Scientist: How does a small binder grip a surface where greasy side chains lie among acidic ones, without burying a charge that has no partner? That is the problem at this site on a CENP-V/GFA domain-containing protein from Arthrodermataceae.

The target sequence is: MSSKIPDTLTGGCLCKEIQYTIEIPKDISWPPDPHTCWCTQCRKATGSIILHFITFHPSTVKWNGTPAEFVSSAQGRRGFCSKCGTSLYFRDIGLPAEIEICSGTLDEEILENPQLAKDLCDPSCGRFWCKREIKSTIYENSAGKRWLEGSKSRLMYDGE

The starting 64-residue minibinder is: MAEVLRRNSGRDARELSIEDLRAVLAVYEEMIRNMRDYRKFGITRDDIKAMYRVLAERERAAAQ

This is the structural model for those sequences.
């Protein structure tokens, strides 16, 4: 257990109308499921080439302001700020105890800490939908197994 | 502890009783709430989704 794990994580949207605080328990499996997704929905939902997530139970995320929510598929729901457009989270309604927070919405004071940024942003728990990967040298040395699609799909190897 | 998860790792959700489904999901939810990694015990996100689905089906059947 690292003594550097913070008591809380904070973040929110660009215009600050929506903010969140995530309470971190004392004895946890750190880091909190950092992973990436290359799928087309993640790319289109954010306007970014790739999306980084961390995963929590919804009850640990305290919201100030209410995200709007887009029904992106039969089971997918994507939270965003209706005023500034910031994408805040993804959730699968078939997994009601999980919410995936877009790690780019974490407050700058958290991401300015090099060890926290590495812990929260390096996709050590998986790189997903790599069949839609846009080849770039900036992302090629990331941690984590490369999955063709979601978890339990075929693993991808170097050169694919 | 997560012994409930270990005992039921690799089992099809349809092979579990209602009581076992509830026990696994209760442990999974508590682990997520405390940011503990349930996947270390051989249970995947897809397994959890199937368990929620099967439990809901069985609860509907029992209510008729």
């Amino acid at each position: 257990m690292s003594s550097k794990i913070p008591d809380t994580l904070t973040g929110g949207c660009l215009c600050k109308e929506i903010q969140y605080t995530i309470e971190i328990p004392k004895d946890i499996s750190w880091p909190p499921d950092p992973h990436t997704c290359w799928c087309t929905q993640c790319r289109k939902a954010t306007g970014s080439i790739i999306l980084h997530f961390i995963t929590f139970h919804p009850s640990t995320v305290k919201w100030n302001g209410t995200p709007a929510e887009f029904v992106s598929s039969a089971q997918g729901r994507r939270g965003f700020c209706s005023k500034c457009g910031t994408s805040l989270y993804f959730r699968d309604i078939g997994l009601p105890a999980e919410i995936e927070i877009c790690s780019g919405t974490l407050d700058e004071e958290i991401l300015e800490n090099p060890q926290l940024a590495k812990d929260l942003c390096d996709p050590s728990c998986g790189r997903f939908w790599c069949k839609r990967e846009i080849k770039s040298t900036i992302y090629e040395n990331s941690a984590g197994k490369r999955w063709l699609e979601g978890s339990k799909s075929r693993l991808m190897y170097d050169g694919e | 502890m997560a012994e409930v998860l270990r005992r039921n790792s690799g089992r099809d959700a349809r092979e579990l009783s209602i009581e076992d489904l509830r026990a696994v999901l209760a442990v999974y939810e508590e682990m997520i709430r405390n940011m503990r990694d349930y996947r270390k015990f051989g249970i995947t996100r897809d397994d959890i989704k199937a368990m929620y689905r099967v439990l809901a089906e069985r609860e509907r059947a029992a209510a008729q």

Colleague: The target offers a hydrophobic patch around Ile24, Ile28 and Phe56, an exposed Leu95, and carboxylates such as Asp33 and Glu98, mostly on loops. The binder meets them with its second and third helices and the loop between. All structures and binding outcomes here are computed, not measured. Each round is compared with the parent sequence, the best design so far.

Scientist: What does Arg39His do in the binder's loop?

Colleague: It is predicted to weaken binding. Arginine forms a salt bridge with target Asp33, which the shorter, mostly neutral histidine only grazes. Binder Asp37 also loses its backbone hydrogen bond to target Ser29. Arginine stays.

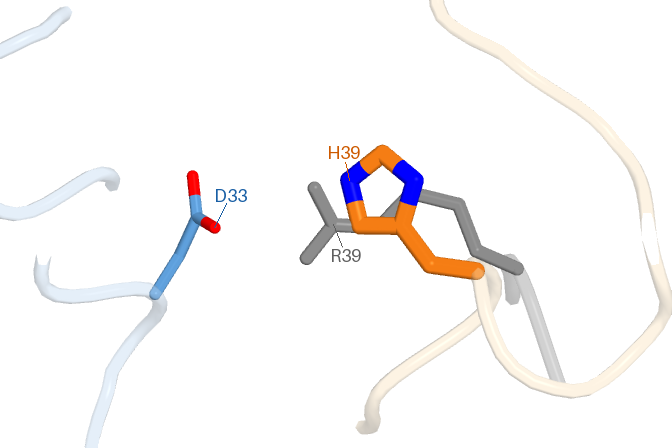
Arg39His beside target Asp33, with the old side chain gray, the new one orange and target residues blue. Throughout, dashed lines are the polar contacts of just the one model drawn; only those that persist from model to model count as bonds in the text.

Scientist: And Thr44Val, in the same loop?

Colleague: Predicted binding weakens, so threonine stays. It rests against target Lys152. Valine trades its hydroxyl for a methyl, but the variant cannot be placed reliably, leaving the cause uncertain.

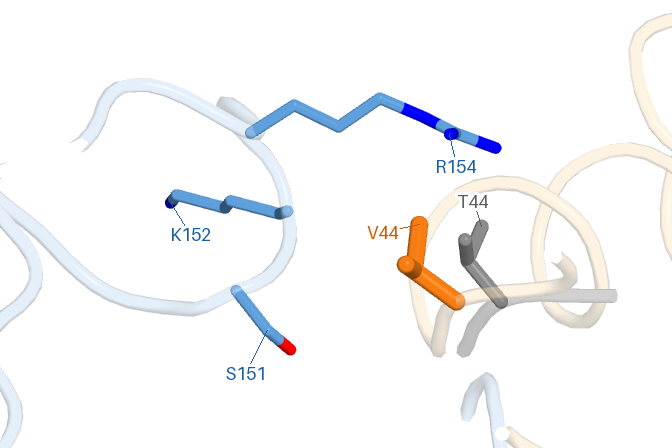
Thr44Val near target Ser151, Lys152 and Arg154.

Scientist: What about Tyr52Phe, in the third helix?

Colleague: This is predicted to weaken binding and is dropped. Either ring lies against target Pro96, and binder Glu29 even gains a hydrogen bond to target His57. The contacts don't explain the loss.

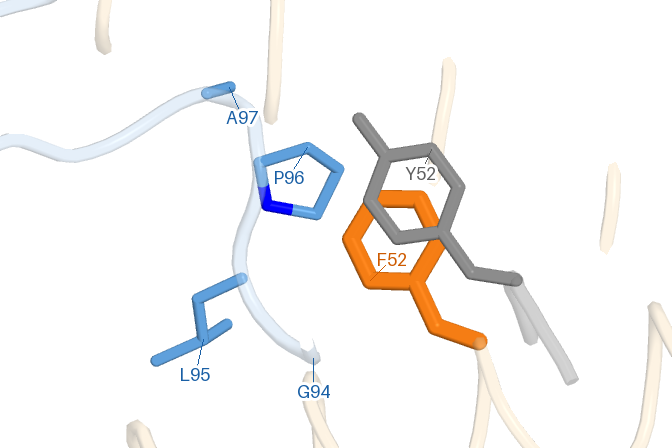
Tyr52Phe beside target Leu95, Pro96 and Ala97.

Scientist: How does Met35Thr fare in the loop?

Colleague: Binding is expected to weaken, so methionine remains. It reaches target Ile24, Pro25, Ile28, Phe56 and Thr60, while its backbone hydrogen-bonds to that of target Ser29. Threonine touches only Ile28 and Pro32 and loses that bond. It is probably too short and polar for the patch.

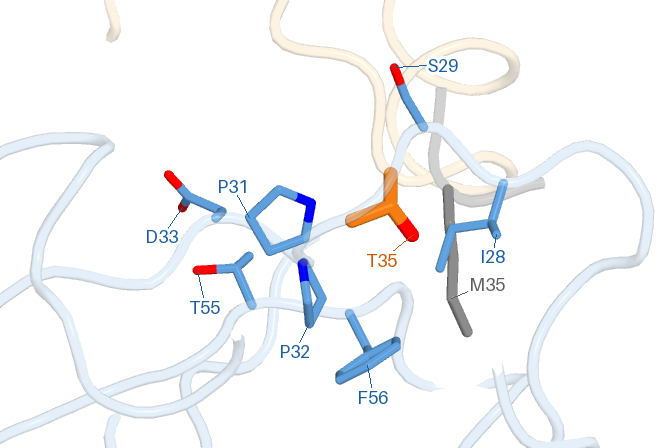
Met35Thr with target Ile28, Pro32 and Phe56.

Scientist: What happens with Ile32Met, in the second helix?

Colleague: It is predicted to strengthen binding and enters the parent sequence. Isoleucine touches target His57 and Glu98; methionine adds Phe56 and Ala97. Its longer, flexible chain seems to fit better, even though binder Arg33 loses a hydrogen bond to His57.

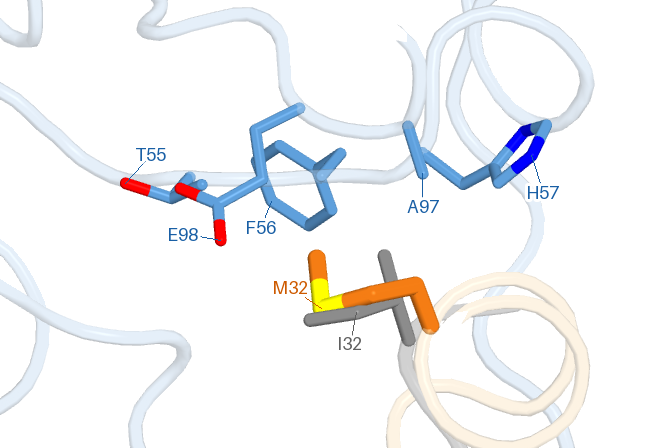
Ile32Met among target Phe56, His57, Ala97 and Glu98.

Scientist: And Met32Lys?

Colleague: The prediction is weaker binding, so methionine stays. Lysine keeps target His57, Ala97 and Glu98 but loses Phe56, and forms no salt bridge to repay the likely cost of sheltering its charge. Binder Arg45 also swaps target Asp33 for Glu100.

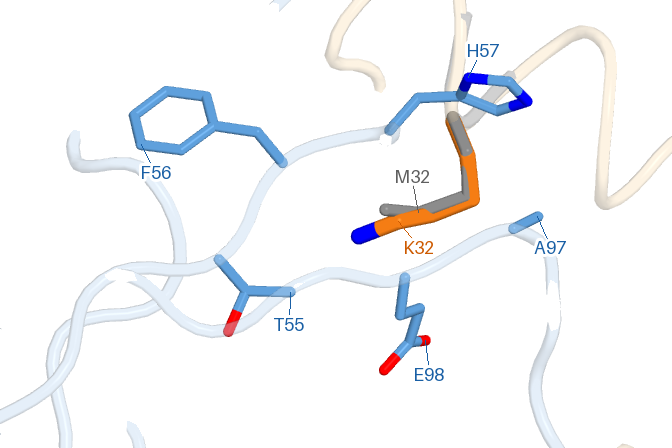
Met32Lys near target Phe56, His57 and Glu98.

Scientist: What does Met35Phe do?

Colleague: Predicted binding strengthens, and the mutation is carried forward. Phenylalanine preserves methionine's contacts, including the backbone bond to target Ser29, and also reaches target Ile22. The broad ring probably fills the hydrophobic patch more completely.

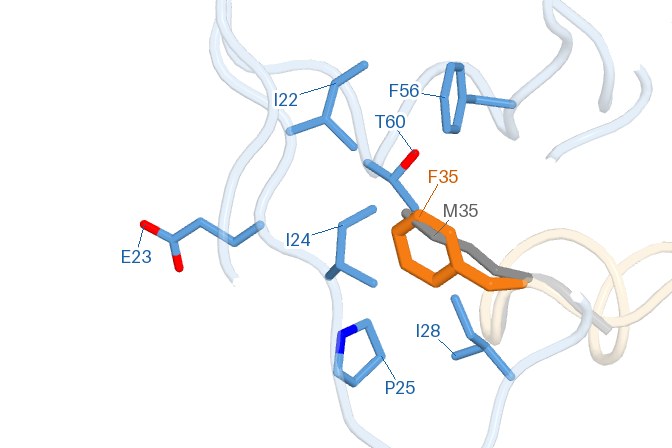
Met35Phe among target Ile22, Ile24, Ile28 and Phe56.

Scientist: How about Met32Arg/Arg45Thr, spanning both helices?

Colleague: Together they are predicted to weaken binding greatly, and neither is kept. Arg32 forms salt bridges with target Asp33 and Glu98 but loses Phe56. Position 45 gives up its own bridges to those acids and its contact with target Leu95, instead hydrogen-bonding to the target backbone at Ser151 and Lys152. Binder Phe35 also loses target Ile22 and its backbone bond. This round cannot apportion the blame.

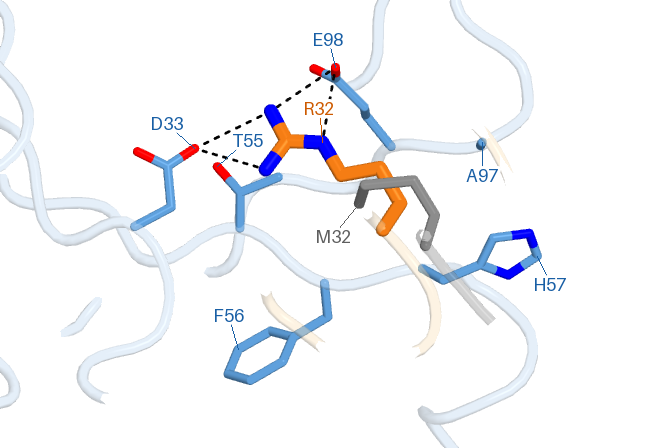
Met32Arg near target Asp33, Phe56 and Glu98.

Scientist: And Phe35Arg?

Colleague: That is predicted to weaken binding, so phenylalanine stays. Arginine retains the backbone bond to target Ser29 and adds a hydrogen bond to the backbone of target Thr55, but loses Ile22, Ile24 and Thr60. A charged tip seems a poor substitute for nonpolar bulk.

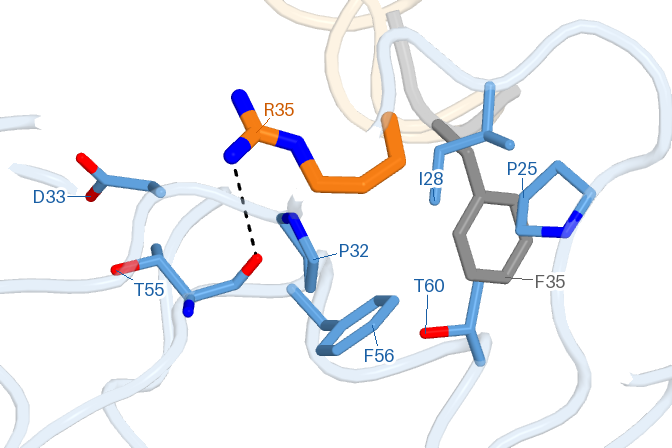
Phe35Arg near target Ile28, Thr55 and Phe56.

Scientist: What of Arg53Ile, in the third helix?

Colleague: Predicted binding is essentially unchanged, and arginine is retained. Neither residue makes lasting contact with the target, which probably explains the indifference.

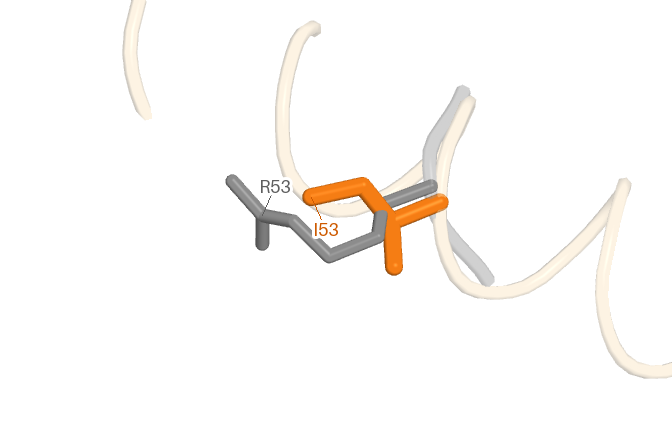
Arg53Ile, with no target residue close enough to draw.

Scientist: What comes of Met32Tyr?

Colleague: A large weakening of binding is predicted, so methionine stays. Tyrosine touches target Thr55 instead of Phe56, and binder Arg36 and Arg39 fit less closely against target Asp27 and Asp33, respectively. The rigid ring may be unable to follow methionine's path.

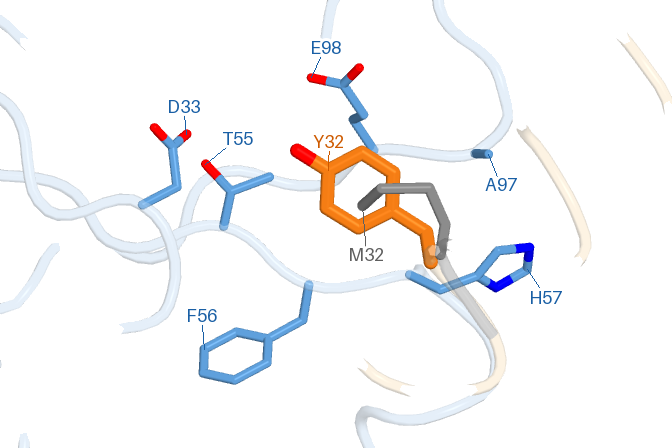
Met32Tyr near target Thr55, Phe56 and His57.

Scientist: And Met32Lys/Arg45Glu?

Colleague: The pair is predicted to weaken binding sharply and is discarded. No trustworthy arrangement emerges, so the new contacts are unknown. Glutamate would put negative charge where arginine pairs with target Asp33 and Glu98. Repulsion is plausible, but Met32Lys is unfavorable alone too.

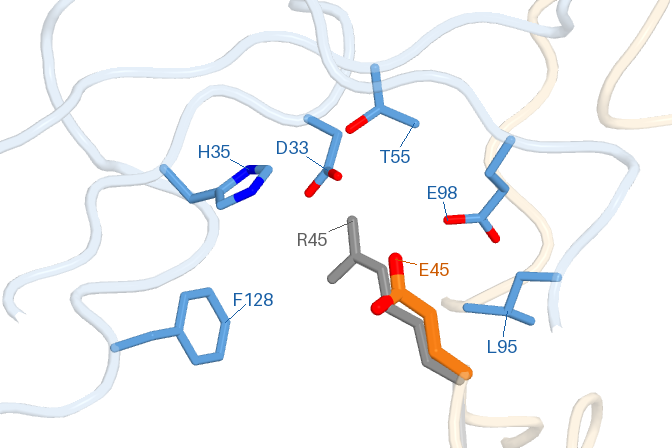
Arg45Glu, laid onto the earlier design's pose, near target Asp33, Leu95 and Glu98.

Scientist: What does Phe35Val do?

Colleague: Binding is expected to weaken greatly, and phenylalanine remains. Valine keeps target Pro25, Ile28, Phe56 and the backbone bond, but misses Ile22, Ile24 and Thr60. Being hydrophobic is apparently not enough without reach.

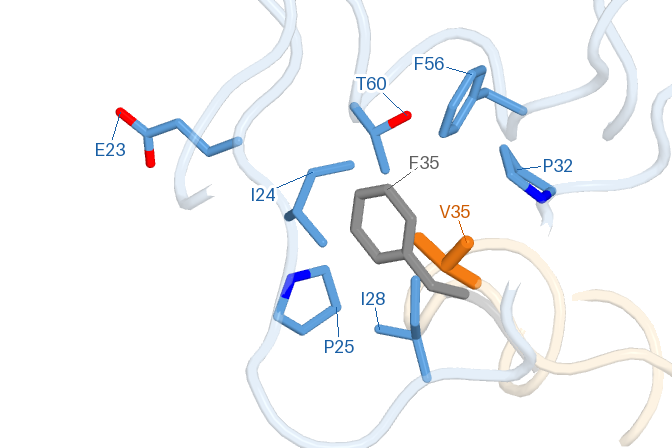
Phe35Val near target Ile24, Ile28 and Phe56.

Scientist: How does Arg33Glu/Arg39Lys fare?

Colleague: It is predicted to weaken binding, so both arginines stay. Binder position 33 still touches target His57, and Lys39 keeps the salt bridge to target Asp33, though with less close packing. Losing positive charge near an acidic surface may matter, but the mutations cannot be separated.

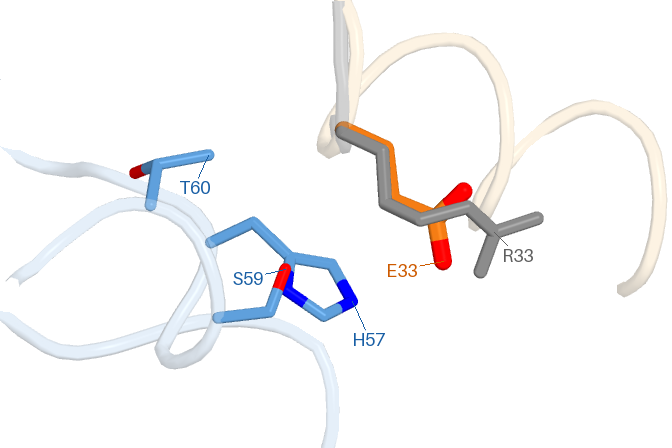
Arg33Glu near target His57, Ser59 and Thr60.

Scientist: And Met1Pro/Glu29Asp?

Colleague: These are predicted to strengthen binding, and both join the parent sequence. Position 1 has no persistent target contact either way. In the second helix, Glu29 only brushes target His57 and Ala97, whereas the shorter aspartate hydrogen-bonds to His57. Binder Arg33 also gains a hydrogen bond to target Ser59. The contacts point toward Asp29, but neither mutation is tested alone.

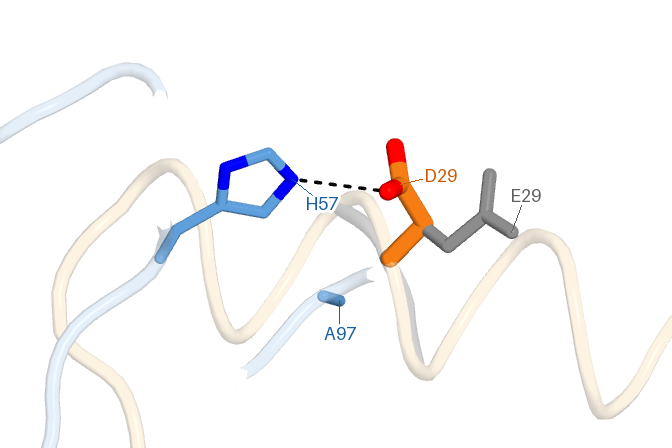
Glu29Asp beside target His57 and Ala97.

Scientist: What does Met32Tyr do in this parent sequence?

Colleague: Predicted binding weakens, though less severely than before, and methionine stays. Tyrosine again exchanges target Phe56 for Thr55. A new contact between binder Tyr28 and target Leu95 apparently does not compensate.

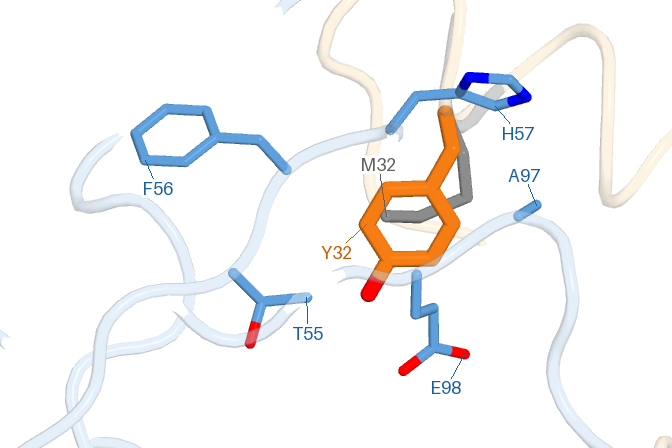
Met32Tyr among target Thr55, Phe56, His57 and Glu98.

Scientist: And Met32Arg by itself?

Colleague: It is predicted to weaken binding greatly and is dropped. Arginine gains a salt bridge to target Asp33 but loses Phe56. Meanwhile binder Arg45 loses its bridge to Asp33, and binder Tyr38 its hydrogen bond to target Glu98. The new charge seems to compete with existing partners.

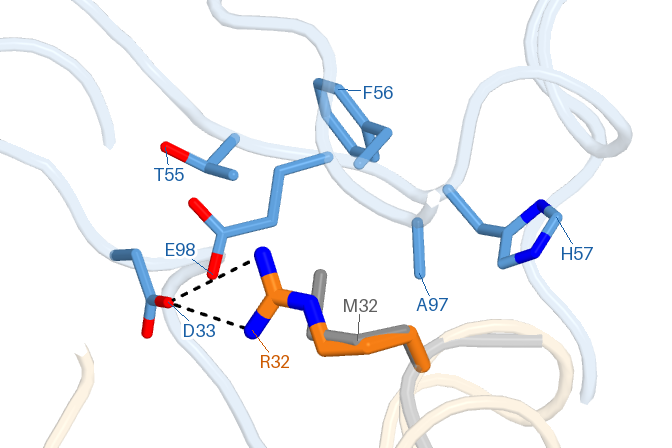
Met32Arg beside target Asp33, Phe56 and Glu98.

Scientist: What about Tyr28Lys, in the second helix?

Colleague: Weaker binding is predicted, so tyrosine stays. Both residues lie against target Ala97 and Glu98, and lysine turns the hydrogen bond to Glu98 into a salt bridge. The ring may offer a firmer surface than a flexible chain, though the contacts don't settle it.

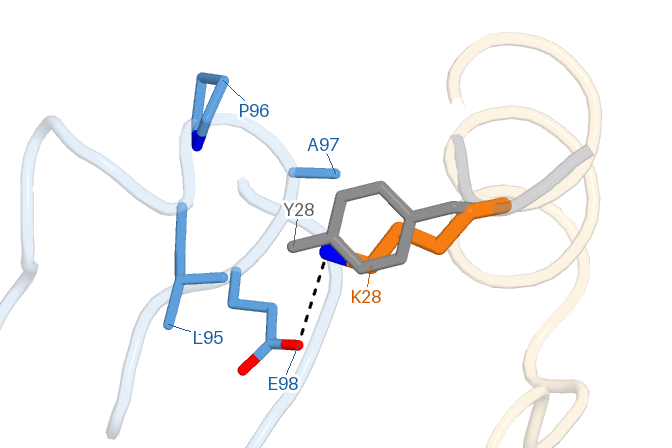
Tyr28Lys beside target Ala97 and Glu98.

Scientist: Which design comes out best overall?

Colleague: The one carrying Met1Pro/Glu29Asp/Ile32Met/Met35Phe. It is predicted to bind far more strongly than the start, with a confidently modelled interface.

Its sequence is: PAEVLRRNSGRDARELSIEDLRAVLAVYDEMMRNFRDYRKFGITRDDIKAMYRVLAERERAAAQ

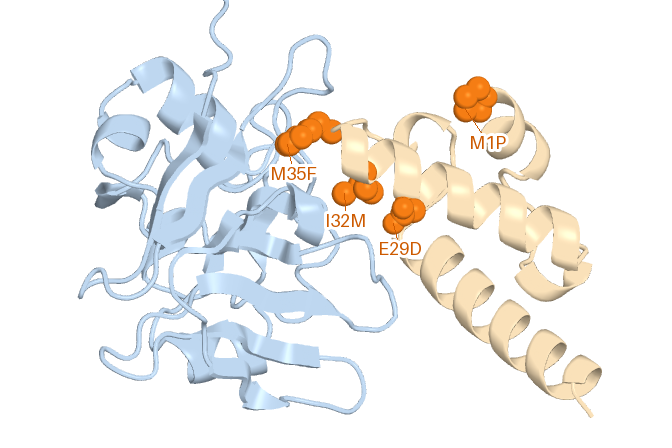
The final complex, with the target pale blue, the binder pale orange and side chains that differ from the start as orange spheres.

Scientist: So what does this target want from a binder?

Colleague: The predictions favor well-fitted nonpolar side chains surrounded by polar contacts. Binder position 35 does best with a large hydrophobic residue, phenylalanine, reaching target Ile22 and Ile24 while its backbone pairs with target Ser29. Position 32 does best with flexible, uncharged methionine, the only residue tried there that reaches target Phe56.

Around them, the favored design has Arg39 at target Asp33, Arg45 bridging target Asp33 and Glu98, and Tyr28 and Tyr38 hydrogen-bonding to Glu98. Binder Asp29 meets target His57, while binder Ile48 and Tyr52 cover target Leu95 and Pro96. Support for Asp29 and Arg45 comes only from paired mutations, and Tyr38 and Ile48 are untested.

The predictions argue against small or charged residues at 35, lysine, arginine or tyrosine at 32, histidine at 39, and removing the hydroxyls at 44 and 52. Despite the target's acids, a new salt bridge is not expected to pay when it replaces a well-fitted uncharged side chain.